Replacements in a helical minibinder against a bacterial CIA30 family protein

The starting design was a 66-residue minibinder that laid its first helix across strands and loops of a bacterial CIA30 family protein, with a second helix touching the loops alongside. All structures here were computed, and every statement about binding rests on a prediction, not a measurement.

Target sequence: MTERVLFAFEGDEGPDRWMIVNDGVMGGLSRSRISLTENSTAVFEGQISLANNGGFASVRSLPEAMPTAGTSRLAARFRGDGREYQLRIRTSDAFDGVAYRWNFKTNANDWMTIEAPYSEFLATFRGRTLPDCPSIEPGTIRQLGFLIADKVEGPFRLEVDWIKALG

Starting design: DEELYFNIGKEYELQAQDILFAIRKELEREIGPENKEEIDAINAVAFAILGVIMRKLVDETYKELQ

Computed backbone of the complex, before any changes:
Amino acid sequence: MTERVLFAFEGDEGPDRWMIVNDGVMGGLSRSRISLTENSTAVFEGQISLANNGGFASVRSLPEAMPTAGTSRLAARFRGDGREYQLRIRTSDAFDGVAYRWNFKTNANDWMTIEAPYSEFLATFRGRTLPDCPSIEPGTIRQLGFLIADKVEGPFRLEVDWIKALG
Amino acid sequence: DEELYFNIGKEYELQAQDILFAIRKELEREIGPENKEEIDAINAVAFAILGVIMRKLVDETYKELQ
């Protein structure tokens, strides 16, 4: 069984390896941040506002080569707040490339482990799902992220223990 | 359709942030990361310009998909 740790949120994996992307460019008012805890977890948290046609917050890793060749799925351990989130993948550094999303629900205050097969990710481009887009080529993965856009105003909190690629 | 418009906007905003990140990295390379105040000021202008551009692109894409 192949297991490759992508993020463990230990020591030198500071929050500067992650980039917050919220709805503010077009006037949205959602806010978010990512931080590390003493327990080697990352906390993605903030406040969703639906004002001004907004309603999303996201965080994504800086683009880098990842040891994902030969794997078939991502796995993550997290503790959420009962809200729904997306796991997101990009396989290119191009700003106009396709993004891949996988929706998951959380149970409030429960640690959960999910496994997201690459074949279950849906390609998205300019607001549309592309059902005929080729599946993710694991060795091409460049960026991971989390996004919340469940159309509910209010605070959100997702604590992540680790992210792995499994084969 | 409000959901479609929102999803188009979201994806264009995610792309805009890639552009802003690239601009910041180029500025840090050209003038040095220690010049944070100047870099922040330039990025604020880029942010505002991208907001205008992205709203136009979102509107055009929405019309094409109707």
């Amino acid at each position: 069984m192949t297991e490759r740790v992508l993020f463990a949120f230990e020591g030198d994996e500071g929050p500067d390896r992650w980039m917050i992307v919220n709805d503010g460019v077009m006037g949205g008012l959602s806010r978010s941040r990512i931080s590390l805890t003493e327990n080697s977890t990352a906390v993605f948290e903030g406040q969703i506002s639906l004002a001004n046609n907004g309603g999303f917050a996201s965080v994504r890793s800086l683009p880098e080569a990842m040891p994902t060749a030969g794997t078939s799925r991502l796995a993550a351990r997290f503790r959420g707040d009962g809200r729904e989130y997306q796991l997101r993948i990009r396989t290119s550094d191009a700003f106009d490339g396709v993004a891949y999303r996988w929706n998951f629900k959380t149970n409030a205050n429960d640690w959960m482990t999910i496994e997201a097969p690459y074949s279950e990710f849906l390609a998205t481009f300019r607001g549309r799902t592309l059902p005929d887009c080729p599946s993710i080529e694991p060795g091409t993965i460049r960026q991971l992220g989390f996004l919340i856009a469940d159309k509910v105003e209010g605070p959100f909190r997702l604590e992540v223990d680790w992210i792995k690629a499994l084969g | 359709d409000e959901e479609l418009y929102f999803n188009i906007g979201k994806e264009y905003e995610l792309q805009a942030q890639d552009i802003l990140f690239a601009i910041r990295k180029e500025l840090e390379r050209e003038i040095g990361p220690e010049n944070k105040e100047e870099i922040d000021a330039i990025n604020a202008v880029a942010f505002a310009i991208l907001g205008v551009i992205m709203r136009k692109l979102v509107d055009e894409t929405y019309k094409e998909l109707q």

Along the first helix, binder Phe6, Lys10 and Leu14 covered a nonpolar patch including target Val21, Phe56 and Leu147. Binder Glu13 hydrogen-bonded to the target backbone from Gly24 to Met26. Binder Glu11 formed a salt bridge with target Arg88, as did binder Asp18 with target Arg60 and Arg90. This design was the initial running best.

The first step combined Ile8→Glu and Leu14→Trp, and computed binding went down sharply. Binder Ile8 had grazed target Arg126 and Gly127, while binder Leu14 had rested on target Val21 and Leu147. The variant could not be placed reliably, leaving no new contacts to interpret.

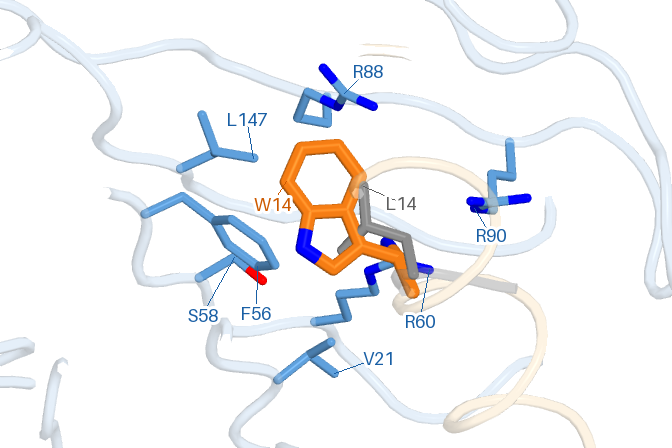
Leu14→Trp is shown with the old side chain gray, the new one orange, and target residues including Val21, Arg60 and Leu147 blue. In every panel, a dashed line is a polar contact in that particular model; only those that persist from model to model count as bonds in the text.

Ile8→Tyr alone also sent computed binding far down. Again the binder's placement was uncertain. A bulky ring may fit poorly beside the target's Arg126 loop, though isoleucine's faint contacts did not explain such a loss.

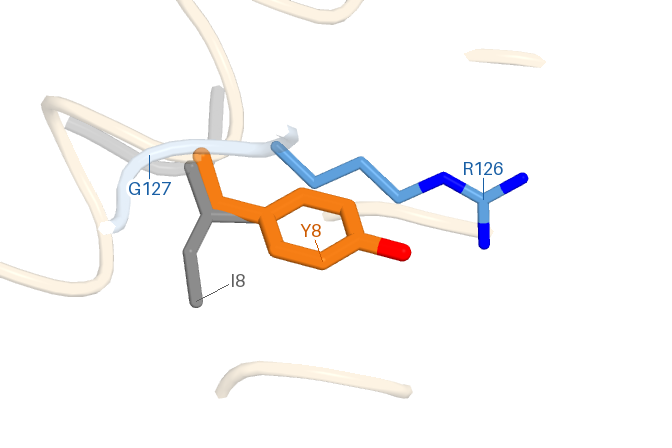
Ile8→Tyr is shown beside target Arg126 and Gly127.

With Ile8→Asn and Leu14→Arg, computed binding dropped steeply, and no trustworthy complex emerged. Putting a charge on a nonpolar patch near target arginines could be costly, but either replacement might have been responsible.

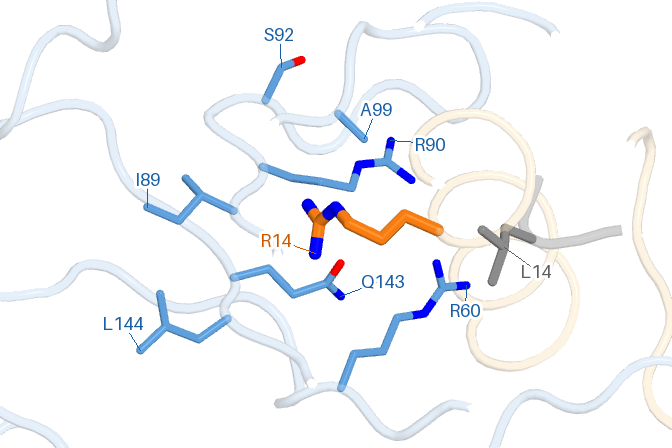
Leu14→Arg is laid onto the earlier pose, near target Arg60, Ile89 and Arg90.

Next came Lys10→Ala with Leu20→Val, and computed binding went down. Binder Lys10 had reached target Phe56, Leu147 and Ala149, whereas alanine reached only Phe56. Binder position 20 lost its light touch on target Val25. Thinner coverage of the nonpolar patch was a plausible cause.

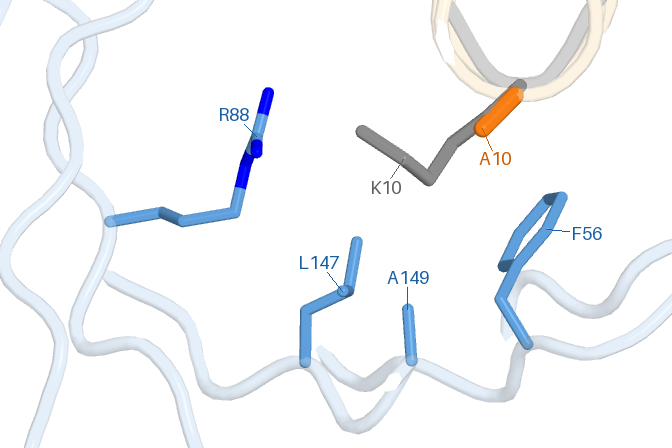
Lys10→Ala appears with target Phe56, Arg88, Leu147 and Ala149.

On the second helix, Arg55→Ser and Leu65→Met left computed binding about level. Serine gave up arginine's hydrogen bond and most of its packing with target Met26, while methionine took over leucine's contact with target Arg128. The starting design remained the running best.

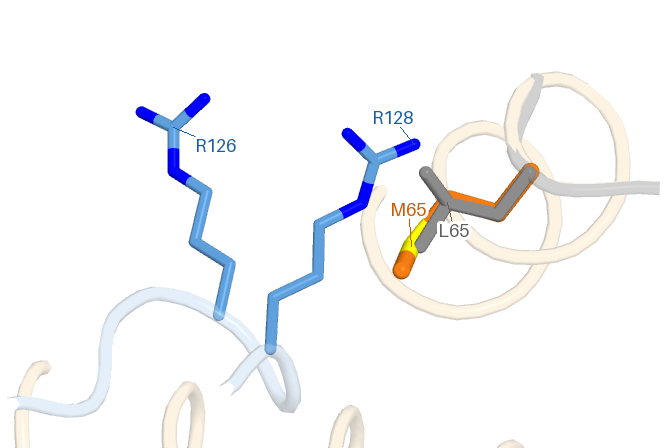
Leu65→Met is drawn beside target Arg126 and Arg128.

With Glu11→Asp, computed binding went up. Shorter by one carbon, aspartate traded the salt bridge with target Arg88 for hydrogen bonds to the backbone of target Arg126 and Gly127, while still lying against Arg126. Gripping that loop may have been worth more than the charge pair, although contacts elsewhere shifted too. This variant became the running best.

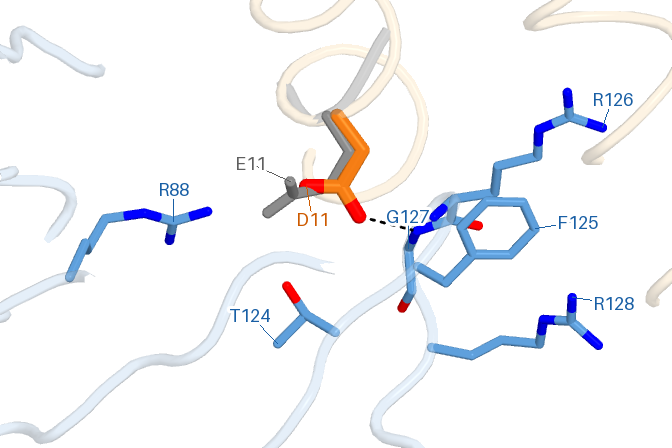
Glu11→Asp is shown with target Arg88 and the stretch from Thr124 to Arg128.

Asp18→Ile brought computed binding down. The aspartate had paired with target Arg60 and Arg90 and leaned on Phe95; isoleucine only skimmed target Arg90, Ala94 and Phe95. A hydrocarbon cannot balance two positive charges, which probably explained the decline.

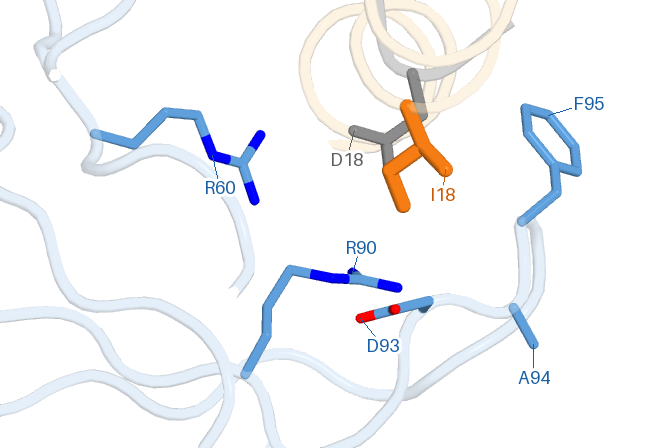
Asp18→Ile appears near target Arg60, Arg90 and Phe95.

Computed binding went far down with Asp11→Val. Valine still touched target Arg126, but its side chain could not hydrogen-bond to the loop backbone. New contacts elsewhere, including a salt bridge from binder Glu64 to target Arg126, apparently did not compensate.

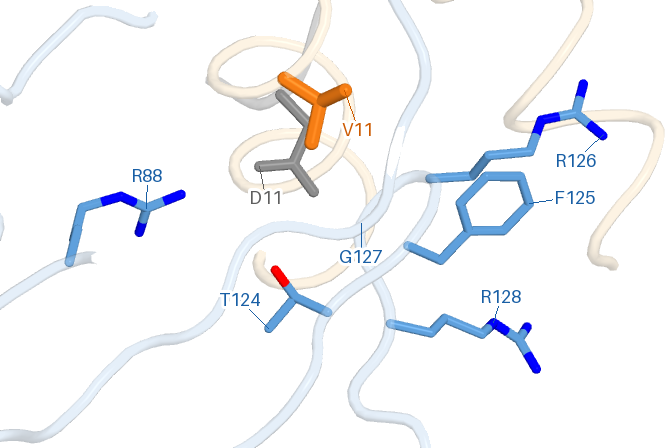
Asp11→Val is drawn with target Arg88, Arg126 and Gly127.

Pairing Asp11→Glu with Phe47→Tyr drove computed binding sharply down. Glutamate returned to target Arg88 and released the loop backbone. On the second helix, tyrosine kept phenylalanine's contacts with target Gly24 and Val25 and added a hydrogen bond to the Val25 backbone, while binder Glu13 lost its bond to target Gly24. The earlier comparison of the two acids suggested that the reversal explained part of the loss.

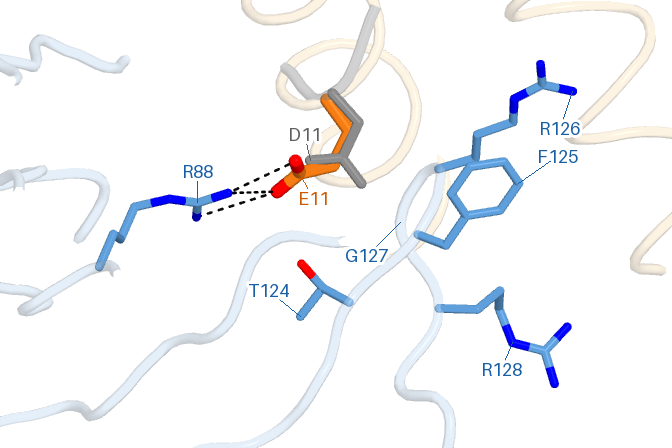
Asp11→Glu is shown among target Arg88, Arg126 and Gly127.

After Leu14→Val and Ala16→Ser, computed binding went down. Binder Leu14 had contacted target Val21 and, through its own backbone, hydrogen-bonded to target Arg60; valine merely brushed both. Serine sat more snugly against target Val25 than alanine had. Both new residues favor helices less, so lost reach and a less stable helix were each possible causes.

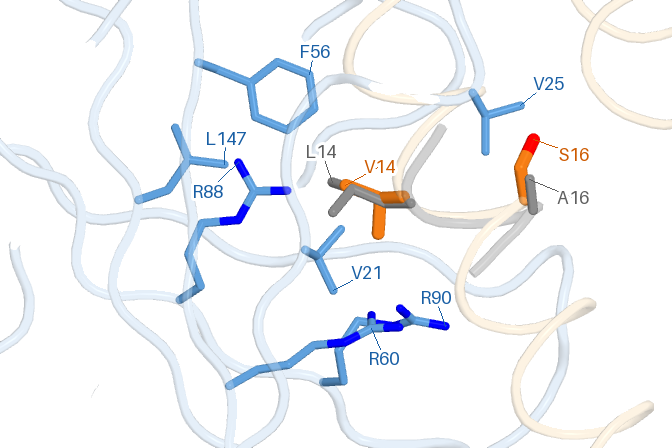
Leu14→Val and Ala16→Ser appear with target Val21, Val25 and Arg60.

The step combining Glu3→Val and Leu14→Met took computed binding down steeply. Valine forfeited a salt bridge with target Lys151 and only grazed target Ser32. Methionine kept none of leucine's contacts and found no lasting substitute. The two losses could not be weighed separately.

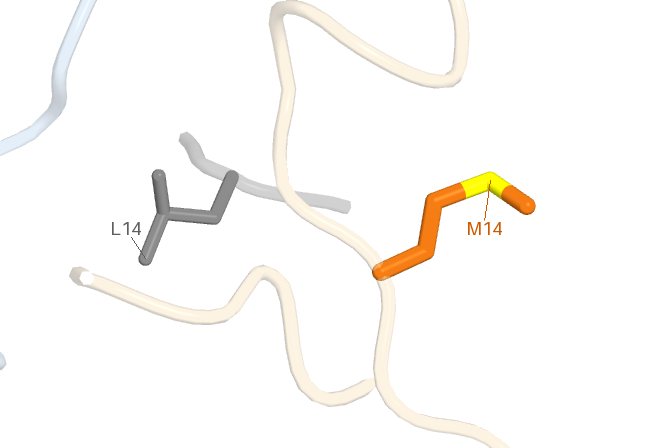
Leu14→Met is shown with the old binder laid onto the new pose and no target residue close enough to draw.

Phe6→Ile with Leu65→Met produced a large fall in computed binding. The ring had spread over target Gly54, Gly55, Phe56 and Ala149, whereas isoleucine scarcely reached target Asn53. Methionine preserved the contact with target Arg128 and had been tolerated in an earlier pair, so suspicion fell on the missing ring. Glycines expose flat backbone that an aromatic face can cover well.

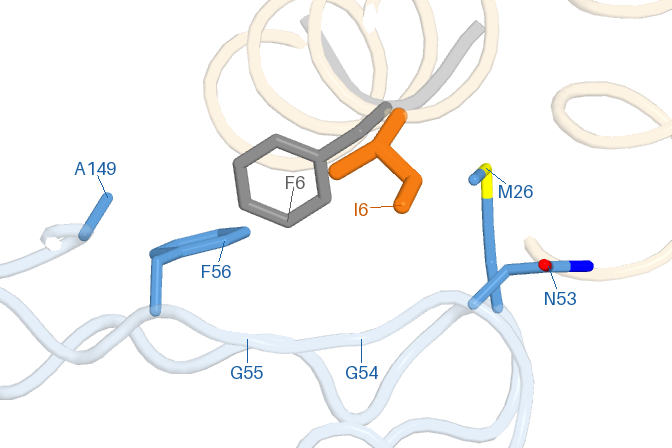
Phe6→Ile is drawn beside target Asn53, Gly54, Gly55 and Phe56.

Computed binding also went far down with Asn7→Gln and Lys10→Trp. Glutamine loosened asparagine's contact with target Gly127. Tryptophan kept target Phe56 but exchanged Leu147 for Ala149, and binder Phe6 slipped off target Gly54. The large ring may have crowded the patch, though its effect was not isolated.

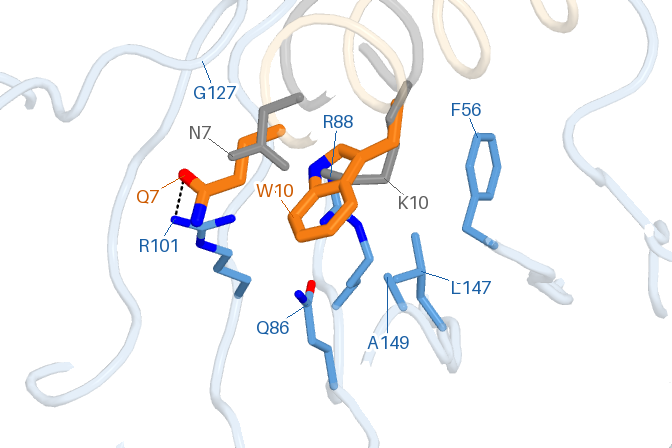
Lys10→Trp and Asn7→Gln appear near target Phe56, Gly127, Leu147 and Ala149.

Gly9→Arg left computed binding essentially unchanged. Where glycine had hardly met target Met26, arginine lay against target Asp23, Met26 and Asn53 and hydrogen-bonded to their backbones. The contacts did not explain the flat result, although ordering a long, flexible side chain carries a cost. The replacement was not kept.

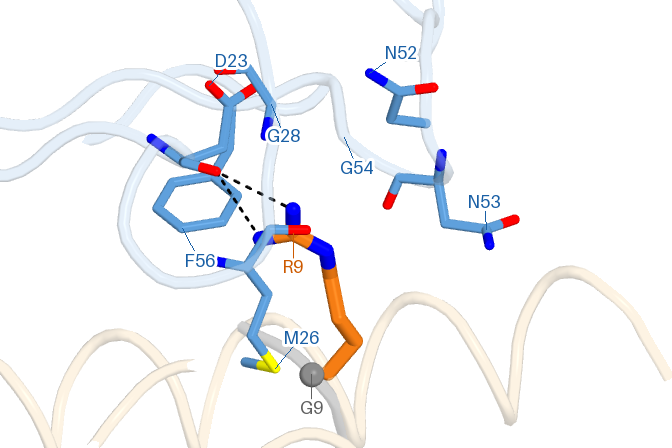
Gly9→Arg is shown with target Asp23, Met26 and Asn53.

Lys10→Leu and Gln17→His together moved computed binding up. Leucine retained the packing against target Phe56 and Leu147 while removing a positive charge near target Arg88. Histidine kept glutamine's contact with target Val21 and also reached Val25. Reduced repulsion, broader packing or both could have helped. Both replacements joined Asp11 in the running best.

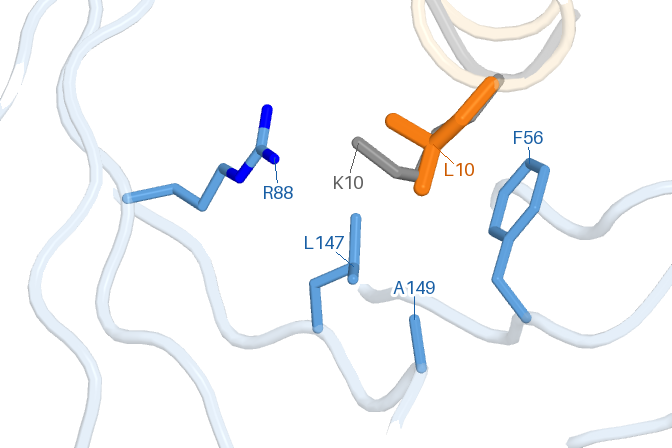
Lys10→Leu is drawn among target Phe56, Arg88, Leu147 and Ala149.

With Asp11→Asn, computed binding went down. Asparagine held the backbone of target Arg126 but lost Gly127, and binder Tyr12 let go of target Arg126. Since aspartate and asparagine are nearly the same size, the negative charge probably mattered beside this arginine-bearing loop.

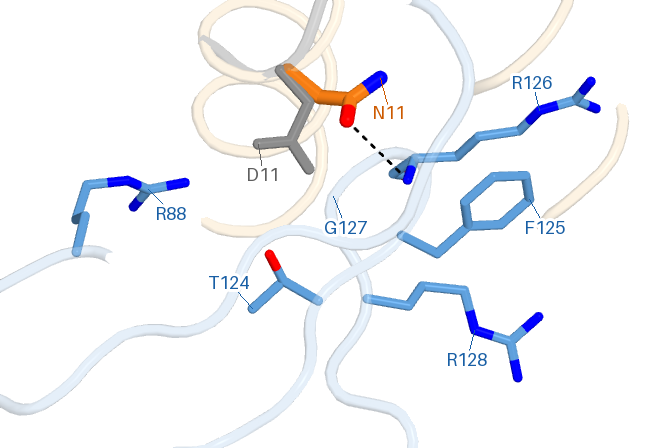
Asp11→Asn appears beside target Arg126, Gly127 and Arg128.

Thr61→Asp made no appreciable difference to computed binding. On the second helix, both residues only brushed target Arg126, and the added charge formed no salt bridge. The running best stayed as it was.

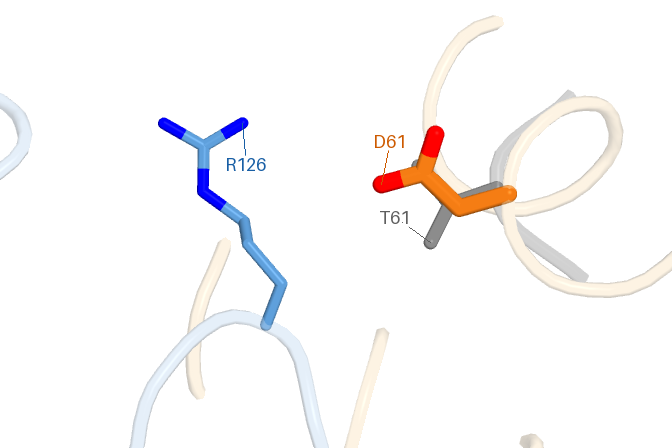
Thr61→Asp is shown near target Arg126.

The best design overall carried Lys10→Leu, Glu11→Asp and Gln17→His. Its computed binding was far above that of the start, and its interface was predicted with confidence.

Final design: DEELYFNIGLDYELQAHDILFAIRKELEREIGPENKEEIDAINAVAFAILGVIMRKLVDETYKELQ

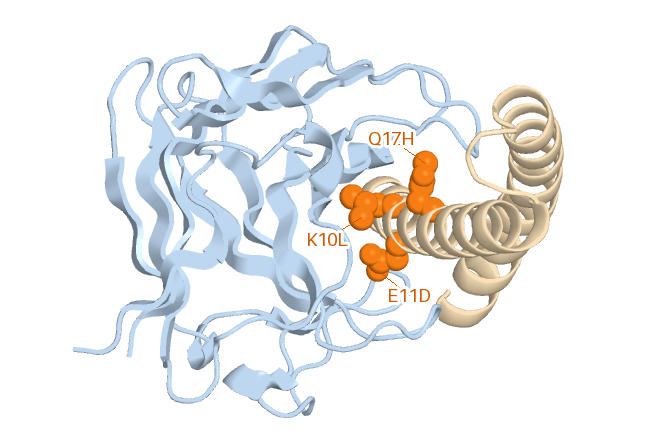
The final complex shows the target in pale blue, the binder in pale orange and the replaced side chains as orange spheres.

The predictions favored an interface carried by the binder's first helix, with nonpolar side chains on the target's hydrophobic patch and acids near its arginines. The clearest preferences were aspartate at position 11, short and charged against the target's Arg126 loop, and aspartate at 18, facing target Arg60 and Arg90. Paired replacements more tentatively supported phenylalanine at binder position 6, leucine at 10 and 14, and histidine at 17. Binder Glu13 held the backbone of target Val25 and Met26 but was never varied. On the binder, the predictions argued against tyrosine at 8, a longer or neutral residue at 11, and isoleucine at 18. With less certainty, they also disfavored a tiny or very bulky residue at 10, losing the ring at 6, and replacing the leucine at 14.